# Fitting a Minibinder to an ABC Domain: Worked Interface Questions

The target is an ATP-binding cassette domain-containing protein from Gammaproteobacteria.

Target sequence: PFAYGTVNPKVGYVFQRDTVFPWRTVEANIGYGLEIAGVPKAERKARVADAIRQIGLNGFETSFPRMLSGGMRQRVALMRTLLM

Starting binder, a minibinder: SILAEILLNSSPDEIGKLFKKLAKAGRLDIIFSMIRVVKNFHAEVIGEDDEEDKENRISYVKEAYAEGNLEKIEDFGILFHKFFMALVAKKASQ

Modelled complex:
């Protein structure tokens, strides 16, 4: 969450900007590497759905990164990297 | 186009600073034009039209500007350019 009293918000924001695309949903972020690789859309959707389940973010598929905690965003970024 | 050349010849940090300067000058129209260039390039490279993704980028910039949050616009520019450069790398591999 944004409101950590001891965390410099600018430092936290810079960290997050290297993690995920803020204009994309969770599922669009996670699927980016597959998209670049040319994986067909239906296959991407299935693989991303499985990835979201694995990181415990069922129900957040259409959420944007600003709606997630810092820990949730880190899991999205990690899974995007693993699928790239 | 001139905007495409700027994107190709700039680093993410340079685009971030450019977007911040454009926002300070009230020239969001130029940022939106660059967003459209990248949307068209995405369609060329990936073969998928992503009008929703373009609209989300535009809305994100408009919201950051309305908040007066120029650092958010600069950070958008950095990440936007990284997004673009992944498409450039994909195109080069074709």
């Amino acid at each position: 969450p944004f409101a950590y009293g001891t965390v410099n918000p600018k430092v936290g924001y810079v960290f997050q900007r290297d993690t995920v695309f803020p204009w994309r949903t969770v599922e669009a972020n996670i699927g980016y590497g597959l998209e670049i690789a040319g994986v067909p859309k239906a296959e991407r959707k299935a693989r991303v759905a499985d990835a979201i389940r694995q990181i415990g973010l069922n129900g957040f598929e259409t959420s944007f990164p600003r709606m997630l905690s810092g820990g949730m965003r880190q899991r999205v970024a990690l899974m995007r990297t693993l699928l790239m | 186009s001139i905007l495409a050349e700027i994107l190709l010849n700039s680093s993410p940090d340079e685009i971030g600073k450019l977007f911040k300067k454009l926002a300070k000058a009230g020239r969001l129209d130029i940022i939106f034009s660059m967003i459209r260039v990248v949307k068209n390039f995405h369609a060329e490279v990936i073969g998928e039209d992503d009008e929703e993704d373009k609209e989300n980028r535009i809305s994100y910039v408009k919201e950051a500007y309305a908040e007066g949050n120029l650092e958010k616009i600069e950070d958008f520019g950095i990440l936007f350019h990284k997004f673009f450069m992944a498409l450039v790398a994909k195109k080069a591999s074709q």

Nothing here is measured: the complexes are computed models, and the effect of each sequence change is inferred from how a structure prediction model rates the interface.

## The fifth helix and the Trp23 loop

The starting design is the first baseline, meaning the best design so far. Two replacements are made on the binder's fifth helix: lysine in place of Glu71 and tyrosine in place of Phe80. Glu71 has no lasting contact with the target, and Phe80 only grazes the target's Trp23. Does a ring with a polar tip serve better at position 80?

The pair is predicted to be harmful, so the baseline is unchanged. Tyr80 rests more firmly on Trp23, but elsewhere Leu79 loses its contact with the target's Arg17, and Lys82 loses its salt bridge with the target's Asp18. These losses may outweigh the gain, though the model does not show which replacement causes them.

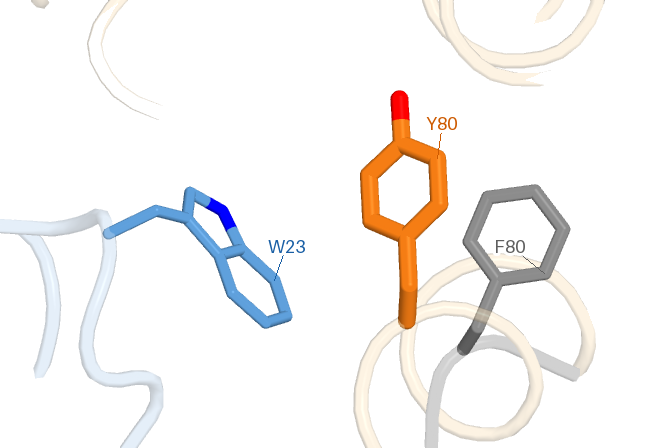
Tyrosine in place of Phe80 on the binder, with the old side chain gray, the new one orange and the target's Trp23 blue. Only one of the repeated predictions is pictured each time, with dashes for its possible hydrogen bonds; the description keeps to bonds found in a majority of the models.

The next step also changes the fifth helix, with tryptophan in place of Leu79 and isoleucine in place of Phe83. Leu79 touches the target's Arg17, Pro22 and Trp23. Phe83 lies against Phe21, Trp23, Arg24 and Tyr32, and its backbone hydrogen-bonds to Tyr32. What follows when one side chain grows and the other shrinks?

This binder is less likely to bind, by the model, and the baseline stays. Trp79 keeps Pro22 and Trp23 but not Arg17. Ile83 loses Arg24 and the backbone hydrogen bond. The whole binder shifts, and Asp75 gives up a salt bridge with Arg17. The two changes in size probably disturb the fit together.

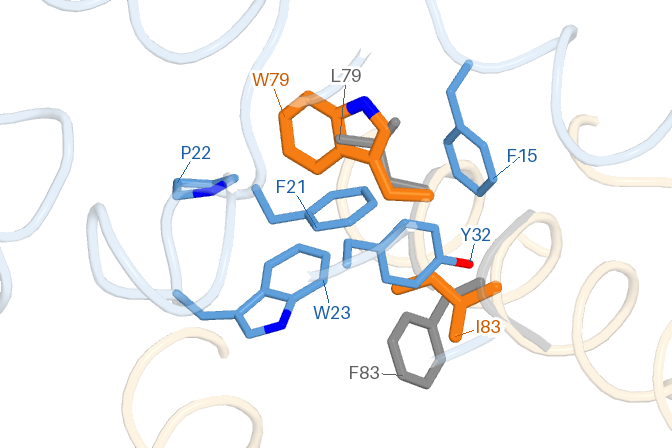
Tryptophan in place of Leu79 and isoleucine in place of Phe83, with the old binder laid onto the new pose and the target's Phe15, Phe21, Pro22, Trp23 and Tyr32 drawn.

## The fourth helix beside Trp23

Now the fourth helix takes methionine in place of Arg57 and leucine in place of Ala64. Arg57 lies against the target's Trp23, while Ala64 touches nothing on the target. Is a charge useful next to that tryptophan?

The modelled interaction gets stronger, and both replacements join the baseline. Met57 still covers Trp23, and Leu64 still has no target contact. Some contacts are lost: Asp75 no longer pairs with Arg17, and Leu79 keeps only Pro22. An uncharged, flexible side chain may simply suit Trp23 better than arginine does, but the share owed to Leu64 is unknown.

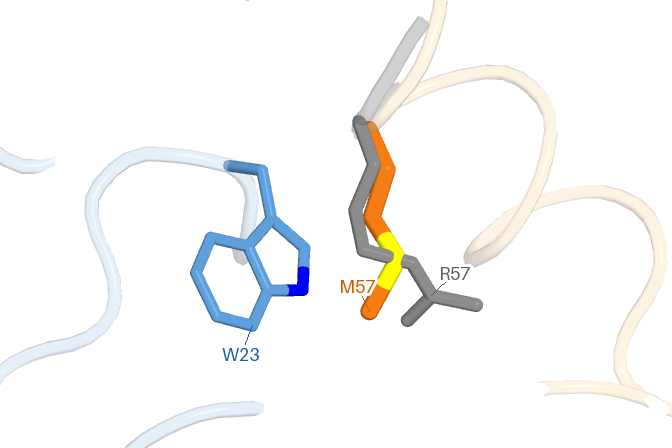
Methionine in place of Arg57 on the binder, with the target's Trp23 drawn.

From this new baseline, a step puts valine in place of Asn56 on the fourth helix and isoleucine in place of Lys90 near the end of the fifth. Asn56 lies against the target's Trp23 and Phe64. Lys90 covers the target's Ile36, and its side chain hydrogen-bonds to that residue's backbone. Can greasy side chains replace these polar ones?

A large predicted loss follows, and neither replacement is kept. Val56 holds both of its neighbors, and Ile90 even adds the target's Val11. What disappears is polar: the hydrogen bond from position 90, and another between Asp53 and Trp23. Losing them likely costs more than the extra nonpolar contact returns.

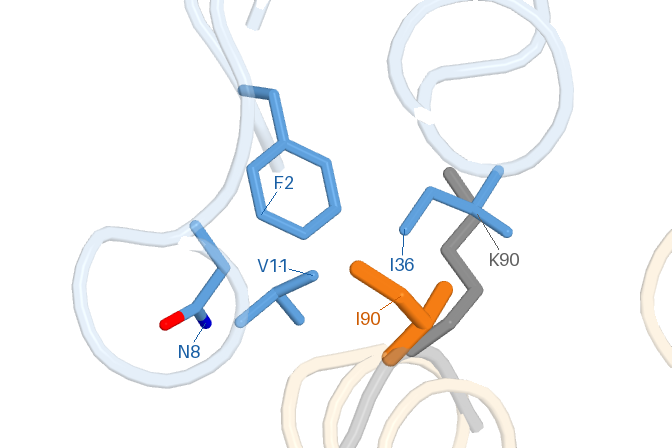
Isoleucine in place of Lys90, with the old binder laid onto the new pose and the target's Phe2, Asn8, Val11 and Ile36 drawn.

The following step places glutamate at Tyr60 on the fourth helix and isoleucine at Phe83 on the fifth. Tyr60 lies against the target's Pro22 and Trp23. Phe83 touches Phe21, Trp23, Arg24 and Tyr32, with its backbone bonded to Tyr32. How does the loop take a charge on one side and a smaller side chain on the other?

The design is predicted to bind far more weakly, and the baseline holds. Glu60 keeps Pro22 but not Trp23. Ile83 keeps Phe21 and Trp23 but loses Arg24, Tyr32 and the backbone hydrogen bond, and nearby Ala86 also leaves Tyr32. A charged side chain is probably a poor partner for proline and tryptophan, though the damage cannot be divided between the two positions.

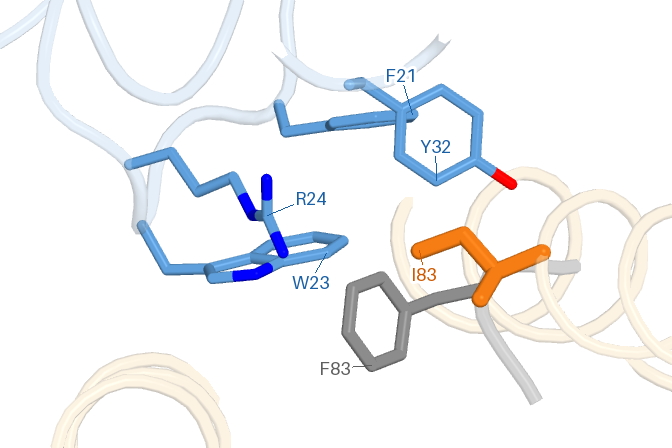
Isoleucine in place of Phe83 on the binder, with the target's Phe21, Trp23, Arg24 and Tyr32 drawn.

## The third helix, its loop and the Tyr32 to Ile36 stretch

Here tyrosine stands in place of Ile46 on the third helix, and leucine in place of Phe83. Ile46 covers the target's Glu35 and Ile36, and Phe83 has the same contacts as before. Could a new polar group on one helix make up for a lost ring on another?

By the model, this version is much less likely to bind, so it is dropped. Tyr46 keeps its neighbors and adds a hydrogen bond to the backbone of Ile36. Leu83, however, loses Arg24 and the backbone bond to Tyr32, while Lys90 loses its own bond to Ile36. Leucine probably fills the phenylalanine's place poorly, and the new bond does not compensate.

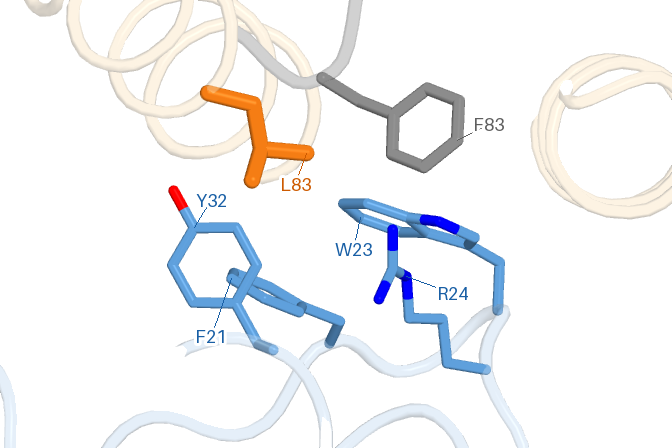
Leucine in place of Phe83 on the binder, with the target's Phe21, Trp23, Arg24 and Tyr32 drawn.

Next come two aspartates, one in place of Glu48 in the loop after the third helix and one in place of Leu79 on the fifth. Glu48 forms a salt bridge with the target's Arg44, and Leu79 touches Pro22. Does shortening one acid and adding another matter?

The modelled interaction gets weaker, and the baseline stays. Both contacts survive: Asp48 still pairs with Arg44, and Asp79 still touches Pro22. The contacts therefore do not explain the loss, although a charge beside proline may be unwelcome.

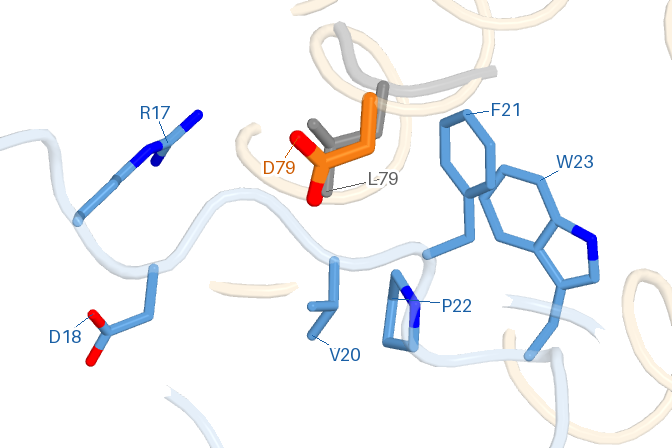
Aspartate in place of Leu79 on the binder, with the target's Arg17, Asp18, Val20, Phe21, Pro22 and Trp23 drawn.

This step has tryptophan in place of Phe83 and isoleucine in place of Lys90. Phe83 reaches Phe21, Trp23, Arg24 and Tyr32, while Lys90 covers Ile36 and bonds to its backbone. Would a larger ring hold the loop more firmly?

The pair is predicted to be very harmful, and the baseline is untouched. Trp83 keeps Phe21 and Tyr32, including a hydrogen bond to Tyr32, but loses Trp23 and Arg24. Ile90 stays on Ile36 without its hydrogen bond. The larger ring may not fit the space phenylalanine uses, and the missing lysine may add to the cost.

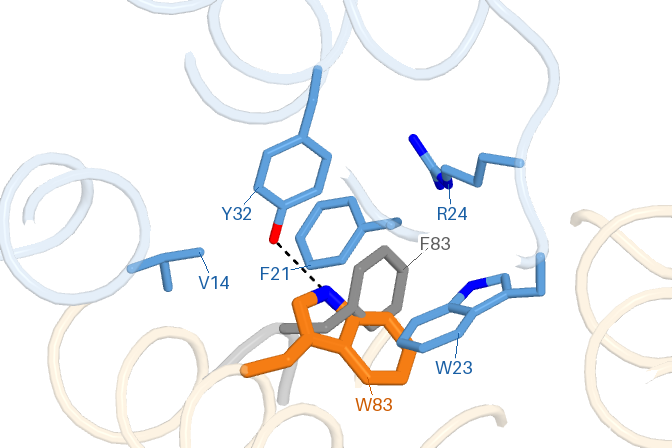
Tryptophan in place of Phe83 on the binder, with the target's Val14, Phe21, Trp23, Arg24 and Tyr32 drawn.

## Charges around Arg24 and Glu35

Serine now takes the place of Asp53 on the fourth helix, and glutamate that of Leu79. Asp53 hydrogen-bonds to the target's Trp23 and forms a salt bridge with Arg24, while Leu79 touches Pro22. Can an acid on one helix stand in for an acid on another?

A predicted loss results, and the baseline remains. Ser53 only brushes Trp23 and Arg24. Glu79 gains a hydrogen bond to the target's Thr19 and touches Trp23, and Asp50 picks up a salt bridge with Arg24. Even so, uncharged serine cannot pair with Arg24 as aspartate does, which probably counts against the design.

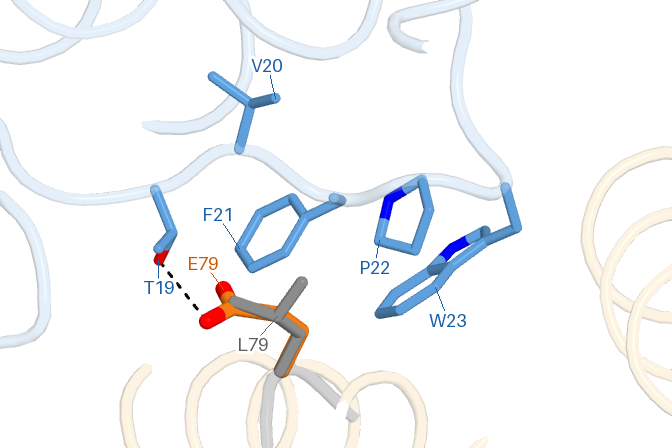
Glutamate in place of Leu79, with the old binder laid onto the new pose and the target's Thr19, Val20, Phe21, Pro22 and Trp23 drawn.

Another step sets lysine in place of His42 on the third helix and alanine in place of Leu79. His42 hydrogen-bonds to the target's Glu35, and Leu79 touches Pro22. What do a full positive charge and a much smaller side chain do?

The design is predicted to bind more tightly, and both replacements enter the baseline. Lys42 forms a salt bridge with Glu35, though it also sits near the like-charged Arg24. Ala79 lightly touches Val20, Phe21, Pro22 and Trp23. Lys90 loses its hydrogen bond to Ile36. The new charge pairing may account for some of the gain, but the two replacements are not separated.

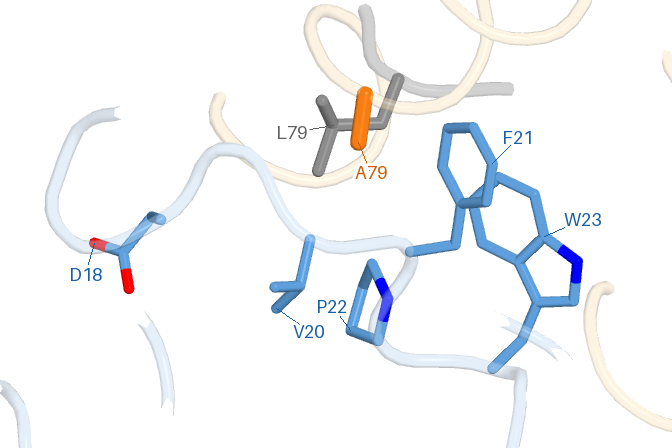
Alanine in place of Leu79 on the binder, with the target's Asp18, Val20, Phe21, Pro22 and Trp23 drawn.

With that baseline, glutamate replaces Asp53 and leucine replaces Phe80. Asp53 bonds to Trp23 and pairs with Arg24, although it lies near the like-charged Glu35. Phe80 now rests fully on Trp23. Does a longer acid reach its partners better?

The change is predicted to be harmful, and the baseline is kept. Glu53 preserves every contact and adds packing against Trp23, and Leu80 also stays on Trp23. Asn56, however, loses that tryptophan. This may contribute, but the contacts explain little of the result.

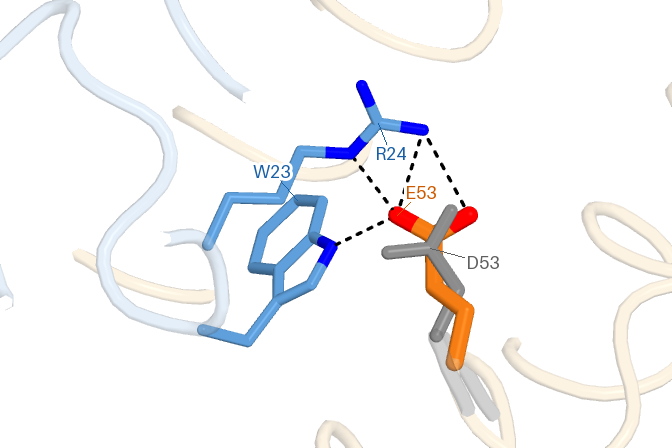
Glutamate in place of Asp53 on the binder, with the target's Trp23 and Arg24 drawn.

## The face of the fifth helix around Phe80

Methionine in place of Phe80 is tried with tyrosine in place of Lys82. Phe80 rests on Trp23, and Lys82 only skims Thr19. Is the ring at position 80 needed?

The pair is predicted to be harmless, neither helping nor hurting, so the baseline does not change. Met80 stays on Trp23, and Tyr82 reaches the target's Val14, Phe15 and Thr19 as the binder shifts. Methionine, also nonpolar, can apparently stand in for the ring, while the extra contacts of Tyr82 bring no overall gain.

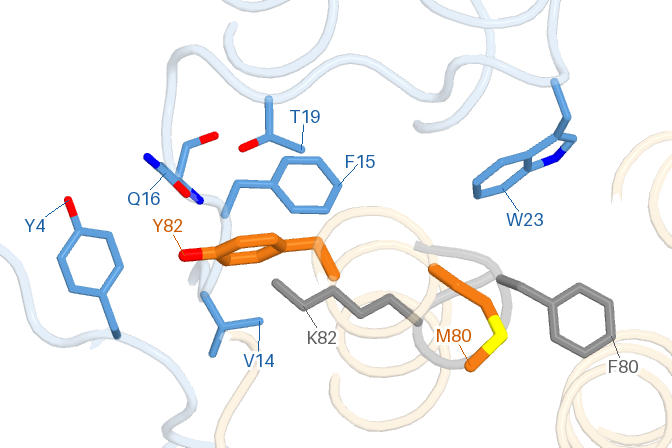
Tyrosine in place of Lys82 and methionine in place of Phe80, with the target's Tyr4, Val14, Phe15, Gln16, Thr19 and Trp23 drawn.

Asparagine in place of Asp75 then comes with glutamine in place of Phe80. Asp75 has no lasting target contact in this baseline, and Phe80 rests on Trp23. Will a polar side chain serve at position 80?

The modelled interaction gets much weaker, and the step is not carried forward. Gln80 leaves Trp23 altogether, Asp53 loses its hydrogen bond to the same residue, and Asn56 also lets go of it. Glutamine's polarity probably makes it a poor match for this largely nonpolar contact.

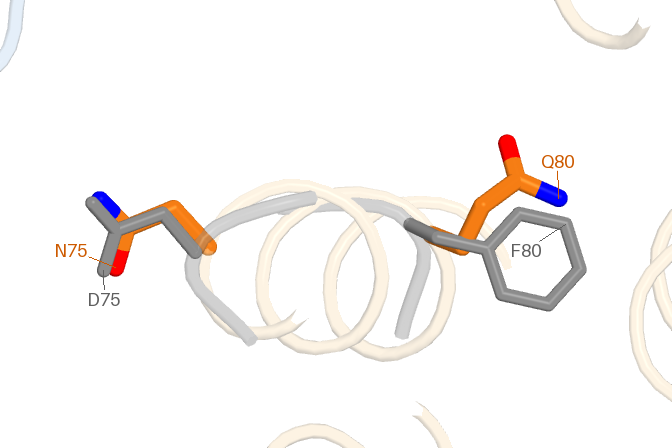
Asparagine in place of Asp75 and glutamine in place of Phe80, with the old binder laid onto the new pose and no target residue close enough to be drawn.

Serine in place of Pro12, on the second helix, is paired with aspartate in place of Ala79. Pro12 is clear of the target, while Ala79 lightly touches the stretch from Val20 to Trp23. Does this small position tolerate a charge?

The result is less likely to bind, by the model, and the baseline stands. Asp79 lies against Phe21 and Trp23, but Phe80 loses Trp23 and Ile46 loses Glu35. A negative charge probably sits badly among these aromatic residues, although Ser12 cannot be ruled out as a contributor.

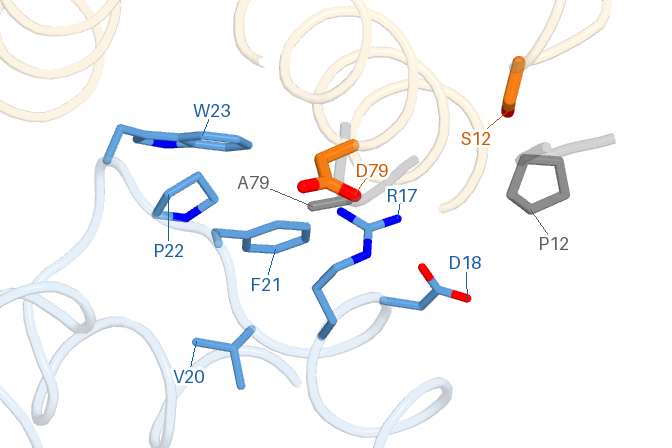
Aspartate in place of Ala79 and serine in place of Pro12, with the target's Arg17, Asp18, Val20, Phe21, Pro22 and Trp23 drawn.

## From Phe83 to the Ile36 end

Here tyrosine takes the place of Glu48 and asparagine that of Phe83. Glu48 pairs with the target's Arg44 despite sitting near Glu35. Phe83 lies against Phe21, Trp23 and Tyr32, with its backbone bonded to Tyr32. Can polar groups without charge do both jobs?

A large predicted loss says otherwise, and the baseline is unchanged. Tyr48 only brushes Glu35 and the target's Lys41, so the salt bridge is gone. Asn83 keeps Phe21 and a hydrogen bond to Tyr32 but loses Trp23. Small, polar asparagine likely covers the aromatic loop poorly, and the lost charge pair may add to this.

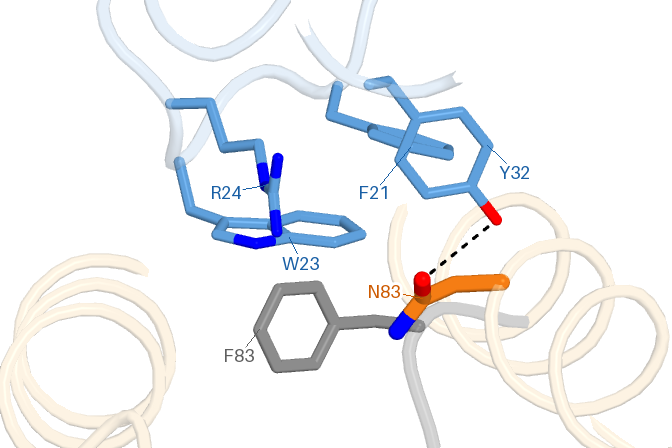
Asparagine in place of Phe83 on the binder, with the target's Phe21, Trp23, Arg24 and Tyr32 drawn.

Lysine in place of Phe80 and methionine in place of Leu87 make up another step on the fifth helix. Phe80 rests on Trp23, and Leu87 on Ile36. Which matters more, the charge brought in at one position or the new shape at the other?

Together they are predicted to be very harmful, and the baseline remains. Met87 keeps Ile36, but Lys80 has no lasting target contact. The binder shifts, Ile46 leaves Ile36, and Asp53 loses its bond to Trp23. The charged lysine is the likelier cause, since it gives up a nonpolar contact, but the pair leaves this unproven.

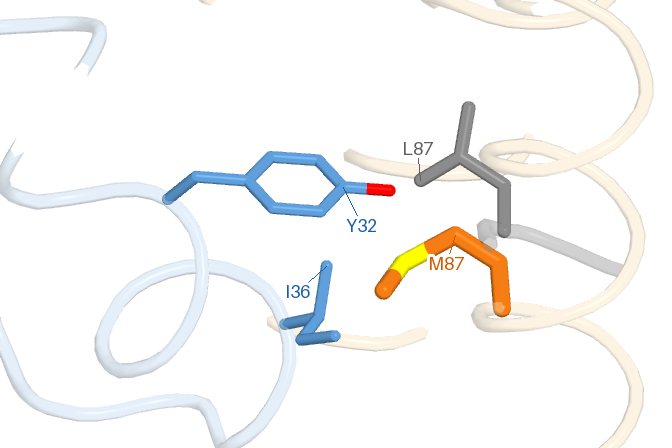
Methionine in place of Leu87 on the binder, with the target's Tyr32 and Ile36 drawn.

The third and fifth helices change together with tyrosine in place of Lys42 and leucine in place of Phe83. Lys42 forms a salt bridge with Glu35, and Phe83 covers Phe21, Trp23 and Tyr32, with its backbone bonded to Tyr32. Is a hydrogen bond to Glu35 as good as a charge pair?

The design is predicted to bind far more weakly, so the baseline survives. Tyr42 both touches and hydrogen-bonds to Glu35, but Leu83 keeps only Tyr32, and Ile46 leaves Glu35. The loss of nonpolar cover over Phe21 and Trp23 probably weighs heavily, while the effect of Tyr42 alone stays open.

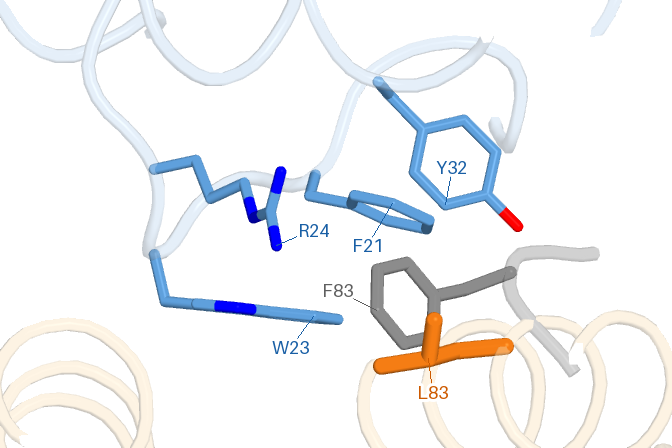
Leucine in place of Phe83 on the binder, with the target's Phe21, Trp23, Arg24 and Tyr32 drawn.

## The best design and what this target wants

The overall best is the last baseline, which carries Lys42, Met57, Leu64 and Ala79 and is predicted to bind more tightly than the starting design.

Final binder sequence: SILAEILLNSSPDEIGKLFKKLAKAGRLDIIFSMIRVVKNFKAEVIGEDDEEDKENMISYVKELYAEGNLEKIEDFGIAFHKFFMALVAKKASQ

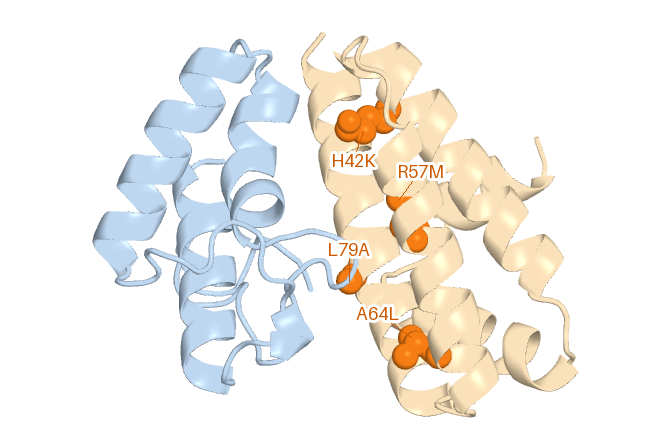
The whole final complex, with the target pale blue, the binder pale orange and the side chains that differ from the start shown as orange spheres.

The predictions favor a nonpolar cover over the target's Phe21, Pro22 and Trp23, framed by matched charges. Position 83 appears the most demanding: isoleucine, leucine, tryptophan and asparagine all accompany predicted losses, so phenylalanine is the choice to keep, although each was tested with a partner. Position 80 favors a nonpolar side chain on Trp23. Methionine is tolerated there, glutamine and lysine go with large losses, and the poorer results with tyrosine and leucine show that contact alone is not enough.

Position 79 seems to prefer something small. Alanine belongs to an improved pair, whereas tryptophan, aspartate and glutamate all appear in weaker ones. Methionine at 57 is favored beside Trp23, and Tyr60 is better not exchanged for glutamate.

For charge, the predictions favor an acid at 53 facing Arg24, with aspartate ahead of serine and glutamate, and glutamate at 48 facing Arg44. Lysine at 42 suits Glu35. At the Ile36 end, Lys90 is worth keeping, since isoleucine there twice accompanies a large loss, even though the lysine's hydrogen bond is absent from the final model. Ile46 and Asn56 are also safer left alone.

What to avoid, then, is charge against the aromatic loop, lost charge partners at its edges, and trust in a new contact for its own sake. Because the replacements were made in pairs, these preferences are leads to test one at a time.